# Tuning a nanobody against a MORN repeat-containing protein

The target is a MORN repeat-containing protein from Desulfobacterales, and the sequence used here may be a single domain of it. Its binding site combines aromatic side chains on β-strands with neighboring loops and the N-terminus.

Target sequence: MSGVGIVHYTKNDEPGTLVAEWCHSEYGNGTGVATGGPSKGFEGHYRIIYYDDQGNLQAERELDIKKSGAQYQVSWLNNGDVSAVGIGIETSGGLSVGYRD

Starting nanobody (VHH): QVQLVESGGGLVQAGGSLTLSCVASGRTFSTLNMGWFRQAPGKEREFVAAISSGFGFTNYADSVKGRFTISRDDAKNTVYLQMNSLKPEETAVYYCAARREVRRYWSEEDVDYWGQGTQVTVSS

The predicted pose of the binder on its target:
């Protein structure tokens, strides 16, 4: 059975950077930082690092965000292979993504 | 069926380092959650570390946090356990383990596939 969860991305003052807050059905919750993306919007390709609620490194992936209409399609990749997927909507505060792995 | 084959065990001095590898045969490695257990003489097999499929989330036994690192390379169907600052009490047979369900906490009973084990001996 796959795990499920939610991640919420917001922009900060650093161009190409997203701040992440995540929760996972089995691994609890934490934070993250995506870097290397576009300065505007959420679409793009990023490197994402996730941390647990104590700040310990939990995971590192490539992150691909694409938009089709109002829907965002999100993929996480390990060495070029998609290893998890999600679907999201943009709200006034950022991009909210439901995912499964 | 999934077959797991460990390698990299051996003799190492206390304070030393060793890397274990586990190669999986089968077409579902990318969907498997991978982990390591160990069994010291006269003791029950105990959890050491695990790494999830999707995001590569990690979990460690308290006794090894900060010294051991689990990682995976899905292109090579391989999971690794980097063991640093080894202690004599970490002498054990180390087993590669795999399971289909995503679980943060692992017990021996919930493992779907086991390897044959590799001996690690840490001399004082």
């Amino acid at each position: 059975m796959s795990g499920v969860g939610i991640v919420h991305y917001t922009k900060n003052d650093e161009p190409g950077t997203l701040v992440a807050e995540w929760c996972h059905s089995e691994y609890g919750n934490g934070t993250g930082v995506a870097t290397g993306g576009p300065s505007k919007g959420f679409e793009g390709h990023y490197r994402i690092i996730y941390y647990d609620d104590q700040g310990n490194l939990q995971a590192e992936r490539e992150l691909d965000i694409k938009k089709s209409g109002a829907q965002y399609q999100v993929s996480w990749l390990n060495n070029g292979d998609v290893s998890a997927v999600g679907i999201g909507i943009e709200t006034s505060g950022g991009l909210s993504v439901g995912y499964r792995d | 069926q999934v077959q797991l084959v460990e390698s990299g065990g051996g003799l190492v001095q206390a304070g030393g380092s060793l890397t274990l590898s586990c190669v999986a045969s089968g077409r579902t490695f990318s969907t498997l959650n991978m982990g390591w257990f160990r069994q010291a003489p006269g003791k029950e097999r105990e959890f050491v570390a695990a790494i999830s499929s999707g995001f590569g989330f990690t979990n460690y036994a308290d006794s090894v946090k900060g010294r051991f690192t689990i990682s995976r390379d899905d292109a090579k169907n391989t999971v690794y356990l980097q063991m640093n600052s080894l202690k004599p009490e970490e002498t054990a047979v180390y087993y590669c383990a795999a399971r289909r369900e995503v679980r943060r906490y692992w017990s021996e009973e919930d493992v779907d596939y086991w390897g044959q084990g590799t001996q690690v001996t840490v001399s004082s």

Nothing here has been measured: all structures and all changes in binding are a model's predictions. Residues are numbered sequentially along each chain, without an antibody numbering scheme.

The starting binder engages the site through CDR2 and CDR3. In CDR2, F55 and F57 rest against largely aromatic patches, while the backbone of G54 and F55 supplies hydrogen bonds. CDR3 meets the target's N-terminus and the loop carrying target E26 and Y27. Each mutant is made from and compared with the reference, the best design so far, which at first is the starting nanobody.

## CDR2 and the target's strands

G54S + F57K is a much poorer predicted binder. In the reference, the backbone of binder G54 hydrogen-bonds to target R61 and S83, and binder F57 lies against target W22, H24, Y27, Q58 and A59. The mutant cannot be placed reliably, so its contacts are unknown. Lysine brings a charge to an aromatic patch and serine adds a side chain where there was none; either could be responsible.

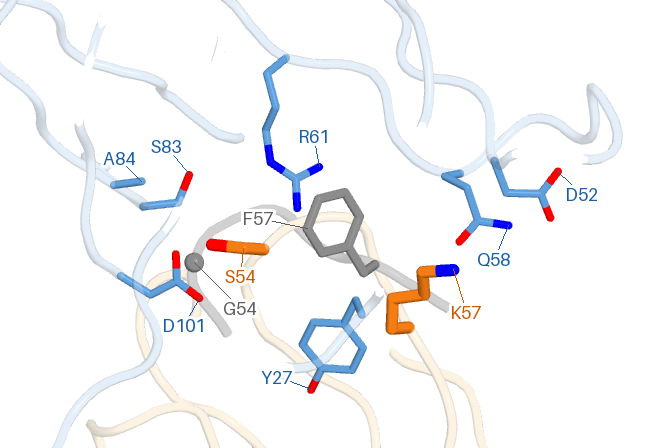
G54S + F57K near target Y27, Q58, R61 and S83, with old side chains in gray, new ones in orange and target residues in blue. Throughout, dashed lines are the polar contacts of just the one model drawn; the text counts only contacts that most of the models share.

With S52T + G54F, predicted binding is reduced. Binder S52 touches target Y27 in the reference, but the mutant again has no dependable bound arrangement. Threonine adds only a methyl group, whereas phenylalanine adds a whole ring where the backbone approaches the target. Crowding at position 54 is plausible, though the pair does not isolate it.

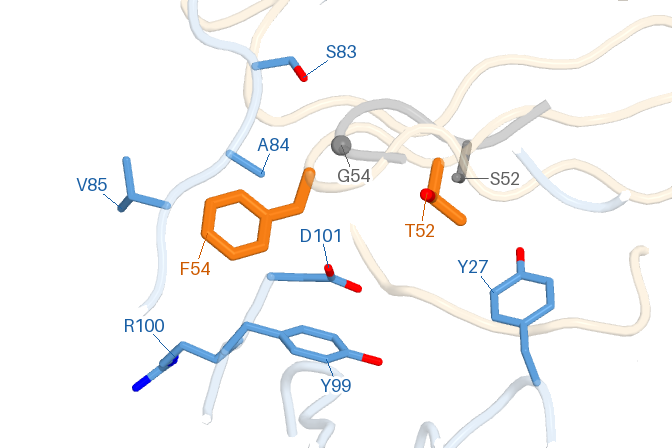
S52T + G54F with target Y27, S83, A84, Y99 and D101.

## Around target E26 and Y27

R100E + R103L leaves predicted binding essentially unchanged, and the reference stays. Binder R103 gives up its salt bridge with target E26, and the leucine only grazes target E26 and Y27. Binder position 100 loses a faint contact with target M1, while binder E101 now rests against M1 and hydrogen-bonds to its backbone. Either the salt bridge contributes little or the new contacts compensate.

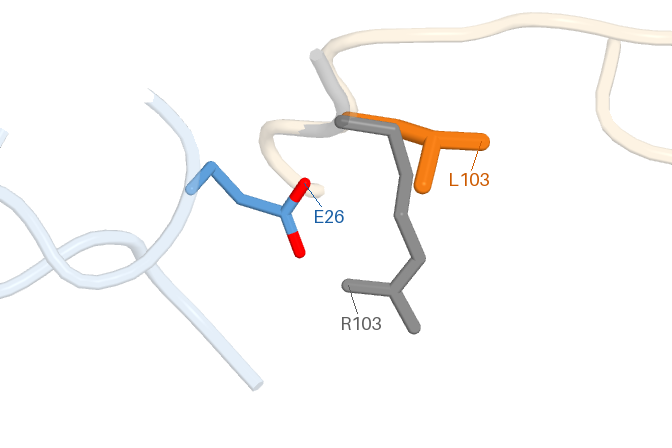
R103L beside target E26.

Predicted affinity decreases sharply with S52R + F57Y. Both original residues touch target Y27, and the mutant's placement is too uncertain to show what replaces those contacts. A long, charged arginine might crowd this area, or the tyrosine hydroxyl might lack a partner.

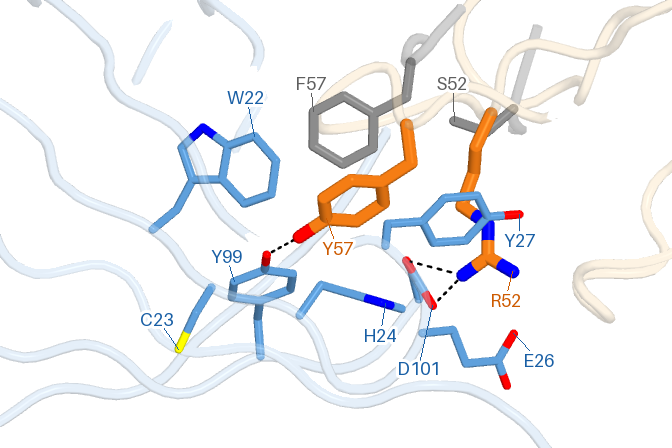
S52R + F57Y among target W22, H24, E26 and Y27.

E101V + R104K is a better predicted binder and becomes the reference. Binder K104 leans on target Y27 as the arginine did, and V101 makes no lasting contact where glutamate brushed target M1. Elsewhere, the hydrogen bond from binder F55 to target R61 and the salt bridge from binder R103 to target E26 disappear. The contacts do not explain the gain.

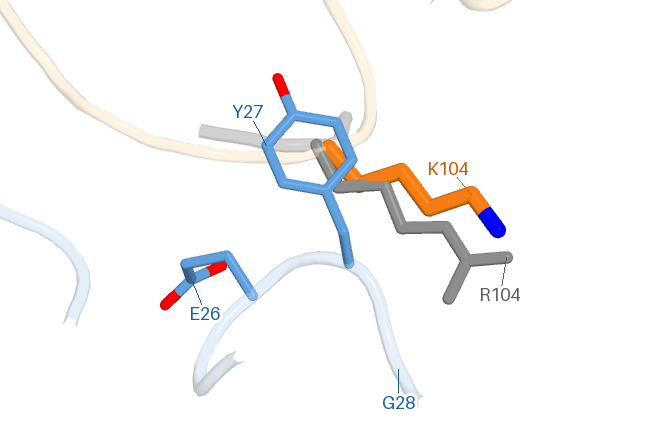
R104K next to target E26, Y27 and G28.

S52L + V101D is computed to be unfavorable and is set aside. Like serine, binder L52 contacts target Y27, and binder position 101 has no stable partner before or after. The visible loss is between binder F55 and target D101. That may reflect a small shift of CDR2, but it cannot be assigned to either mutation.

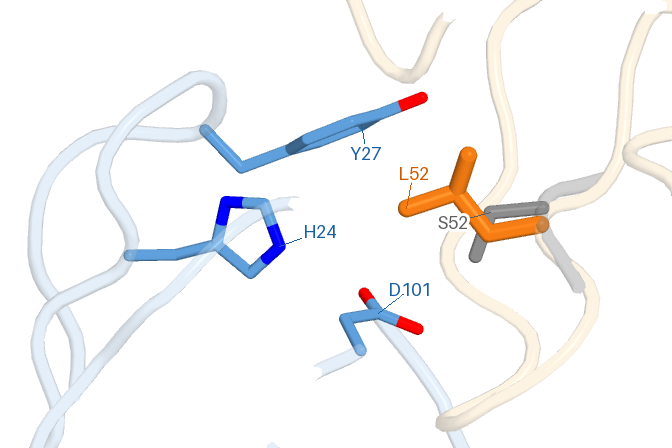
S52L with target H24, Y27 and D101.

## The CDR2 tip and its aromatic surroundings

G54A + G56P greatly reduces predicted binding. In the reference, binder G54 bonds to target R61 and S83, while G56 only skims target Q58, A59 and R61. No trustworthy complex emerges for the mutant. Glycine allows backbone angles that other residues disfavor, and proline is especially restrictive, so the loop may be unable to keep its shape.

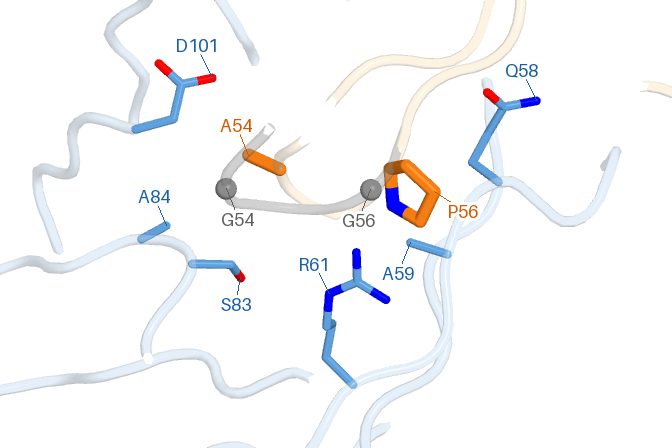
G54A + G56P near target Q58, A59, R61 and S83.

For F57W + R100Y, predicted affinity is about the same, and neither mutation is kept. Binder W57 covers much of the phenylalanine's patch, exchanging target H24 for Y50, while position 100 stays out of steady contact. Binder F55 gains target Y50 and its backbone bond to R61 but loses target D101, and binder S52 leaves target Y27. The patch appears to accept a larger aromatic ring, with no net benefit in this pair.

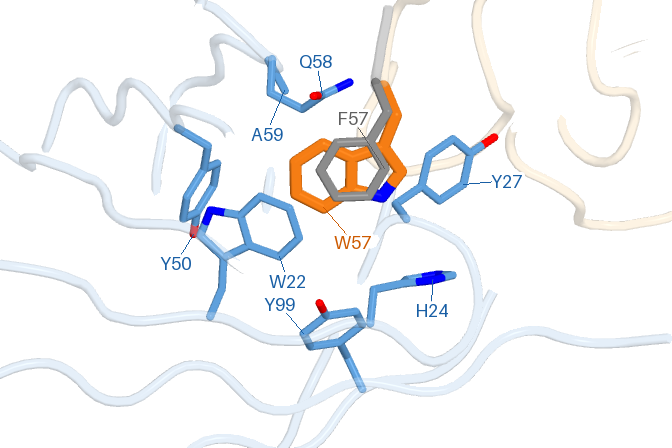
F57W among target W22, H24, Y27, Y50, Q58 and A59.

G54I + F57P is computed to be strongly unfavorable. The model cannot settle on a binding geometry, so the fate of the bonds to target R61 and S83 is unknown. Proline removes the ring that lay against target W22, H24 and Y27, and both substitutions restrict the backbone. Lost packing and a distorted loop are both reasonable explanations.

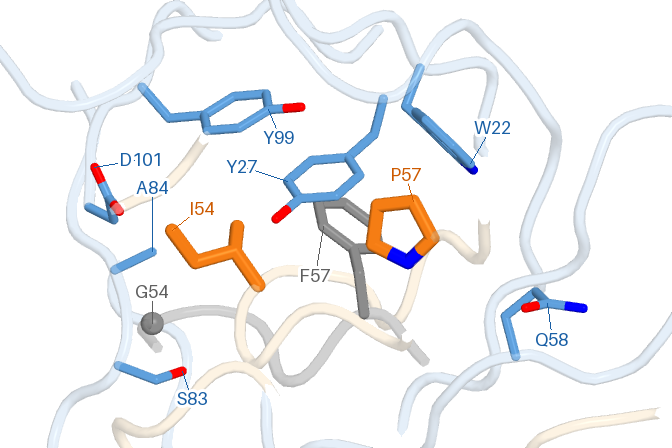
G54I + F57P with target W22, Y27, Q58, S83 and A84.

With S52L + F55I, predicted affinity increases, and this mutant becomes the reference. Binder L52 keeps the contact with target Y27. Binder F55 lay against target W76, A84, Y99 and D101; I55 retains W76 and Y99, adds Y50 and restores the backbone hydrogen bond to R61. Binder V102 meanwhile loses touch with target E26.

A compact, branched side chain may fit these aromatics while letting the backbone approach target R61. Since S52L also appeared in an unfavorable pair, it is tempting to credit F55I, but neither mutation is tested alone.

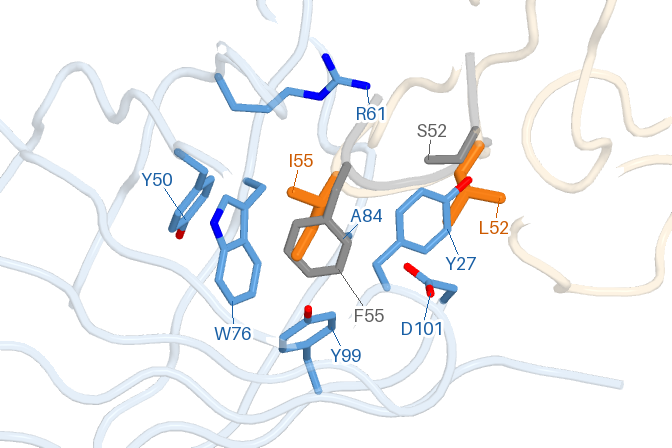
S52L + F55I among target Y27, Y50, R61, W76 and Y99.

G54E + I55V is a far poorer predicted binder, with no reliable placement on the target. Valine shortens the side chain that met target Y50, W76 and Y99. Glutamate adds bulk and negative charge near target D101, so repulsion could compound any crowding at binder position 54.

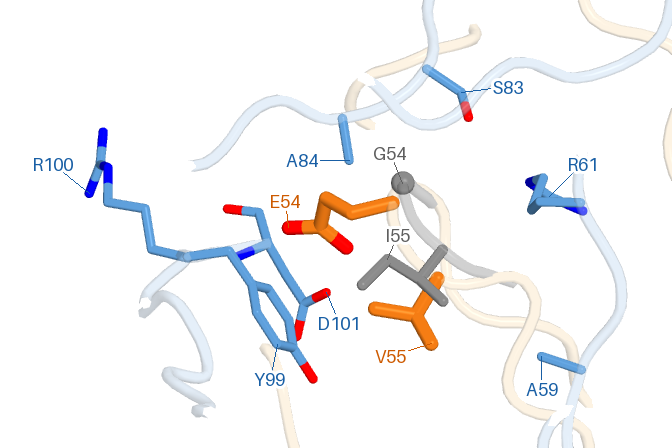
G54E + I55V laid onto the earlier design's pose, with target R61, S83, A84, Y99 and D101.

Predicted binding is also greatly reduced by G54S + I55F. Binder S54 keeps the backbone bonds to target R61 and S83 and adds packing and a hydrogen bond with target D101. Binder F55 regains target A84 and D101 but lacks isoleucine's contacts with Y50 and R61. Farther away, hydrogen bonds vanish between binder T58 and target Q58, and between binder framework residue R72 and target N78. A new local bond can thus accompany what looks like a poorer fit overall.

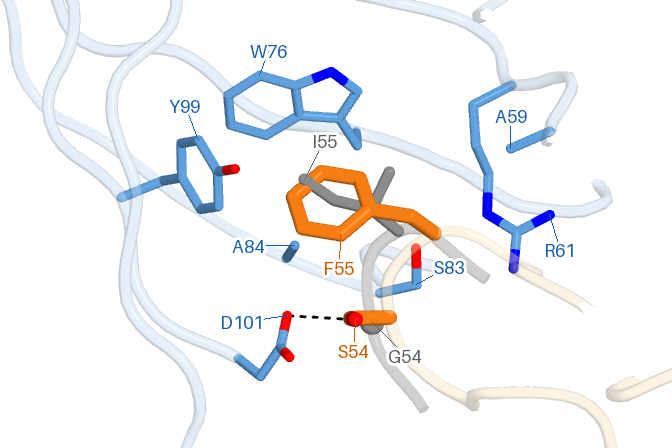
G54S + I55F near target R61, W76, S83, Y99 and D101.

I55F + G56V is computed to be highly unfavorable, and its bound position is uncertain. It replaces the isoleucine that met target Y50, W76 and Y99, and puts a branched residue where glycine passed close to target Q58, A59 and R61. Earlier references accommodate F55, so suspicion falls on G56V: a glycine with little contact can still shape a turn.

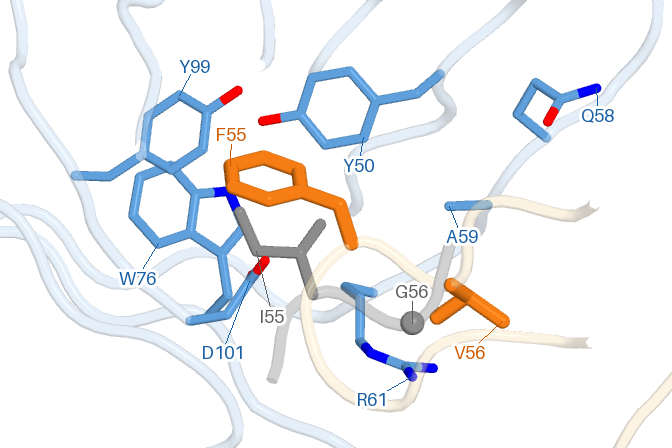
I55F + G56V with target Y50, Q58, A59, R61 and W76.

## CDR3 and the target's N-terminus

R99A + V101D + S107R improves predicted binding, and all three mutations enter the reference. Binder V101 by now touches target M1; aspartate keeps that contact and adds a hydrogen bond to the M1 backbone. Binder positions 99 and 107 have no persistent target contact before or after. Binder F57 also gains target Y50, and binder V102 recovers target E26.

A short carboxylate can accept a backbone hydrogen bond, which valine's side chain cannot. However, V101D made no such bond in its earlier, unfavorable pairing, so its setting probably matters, and the other mutations may help position CDR3.

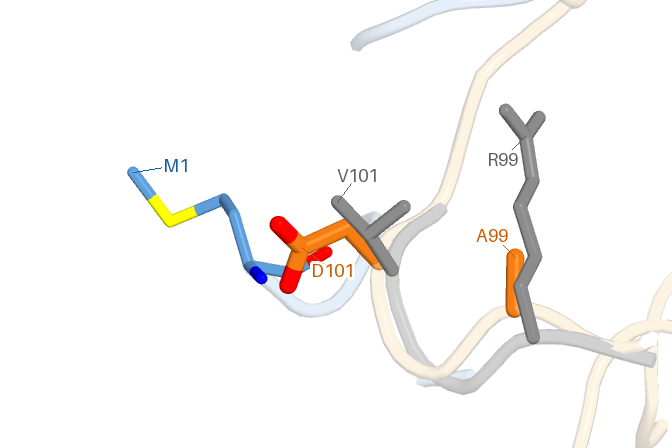
R99A + V101D with target M1.

## Side-chain packing across both loops

F57L + D101N is a poorer predicted binder. Binder L57 holds on to target H24 and Y27 but no longer reaches W22, Y50, Q58 or A59. Binder N101 preserves the hydrogen bond to target M1 while losing the packing there. Leucine seems too small to replace the broad ring, although the asparagine may share the cost.

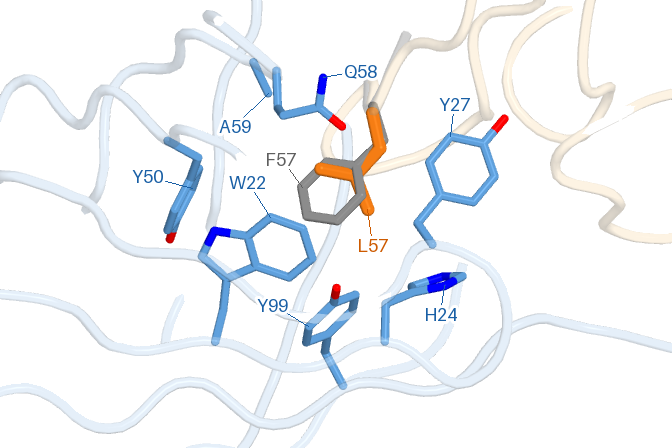
F57L among target W22, H24, Y27, Y50, Q58 and A59.

With I55F + F57R, predicted affinity decreases steeply. Binder R57 forms a salt bridge with target D101 and a hydrogen bond to target Y99, but gives up target W22, Y50 and A59. Binder F55 keeps isoleucine's contacts and adds target A84 and D101, while binder R72 loses its bond to target N78. The new polar contacts may not repay the lost aromatic packing and the cost of stripping water from arginine.

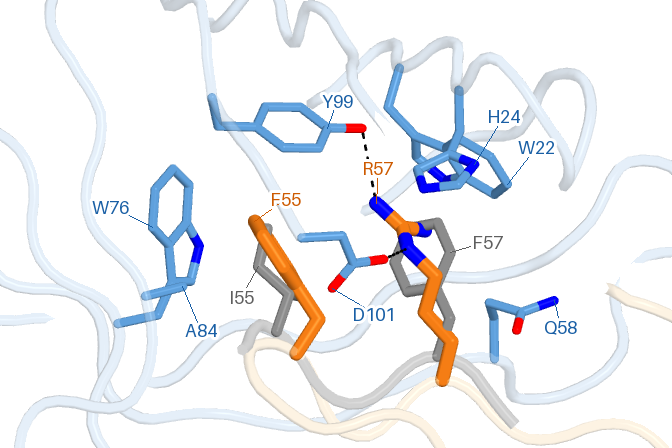
I55F + F57R with target W22, H24, W76, Y99 and D101.

I55V + R103W reduces predicted binding, so the reference stands. Binder V55 has the same partners as isoleucine, and W103 keeps the backbone hydrogen bond that R103 makes to target Y27. The contacts therefore offer no explanation. Looser packing by valine and a poorly accommodated tryptophan both remain possible.

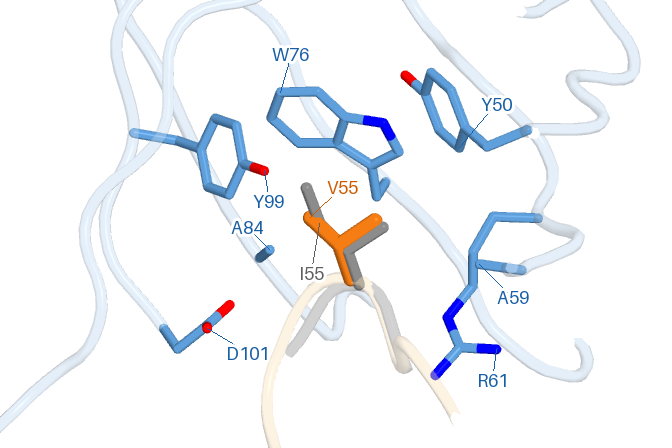
I55V near target Y50, R61, W76 and Y99.

## The interface as a whole

The best design carries S52L + F55I + R99A + E101D + R104K + S107R relative to the start, with position 101 changed by way of valine. It is a far better predicted binder than the starting nanobody, and its interface is modelled with confidence.

Final sequence: QVQLVESGGGLVQAGGSLTLSCVASGRTFSTLNMGWFRQAPGKEREFVAAILSGIGFTNYADSVKGRFTISRDDAKNTVYLQMNSLKPEETAVYYCAAARDVRKYWREEDVDYWGQGTQVTVSS

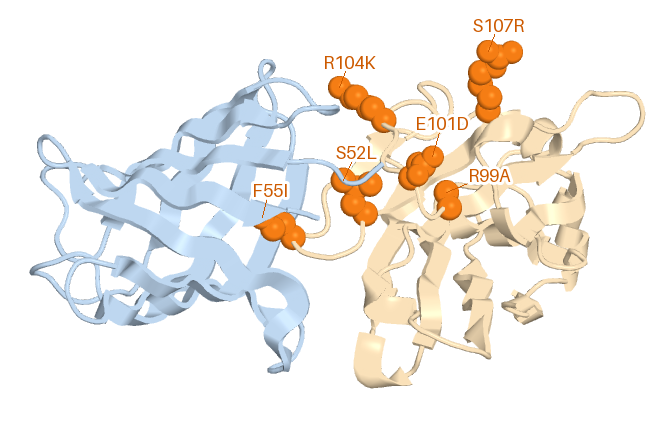
The whole final complex, with the target in pale blue, the binder in pale orange and side chains that differ from the start as orange spheres.

The predictions favor a CDR2 that presents hydrophobic side chains from a glycine-rich turn. Binder position 57 suits a broad aromatic ring against target W22, Y27 and Y50, with phenylalanine retained and tryptophan apparently tolerated. Isoleucine at 55, against target Y50, W76 and Y99, is favored together with leucine at 52 beside target Y27. Backbone hydrogen bonds from binder G54, I55, T58 and R72 tie this region to target R61, S83, Q58 and N78.

In CDR3, the favored design holds target M1 with binder D101 and the V102 backbone, and meets target Y27 with binder K104 and the R103 backbone. A salt bridge to target E26 appears dispensable.

Because mutations always come in combination, the cautions for single positions are inferences. Every mutant that replaces binder G54 or G56 is a poorer predicted binder, as is every one with a charged residue, proline, leucine or tyrosine at 57, or with valine or phenylalanine in place of I55. Above all, the predictions favor preserving the turn and its close hydrophobic fit over adding polar contacts at their expense.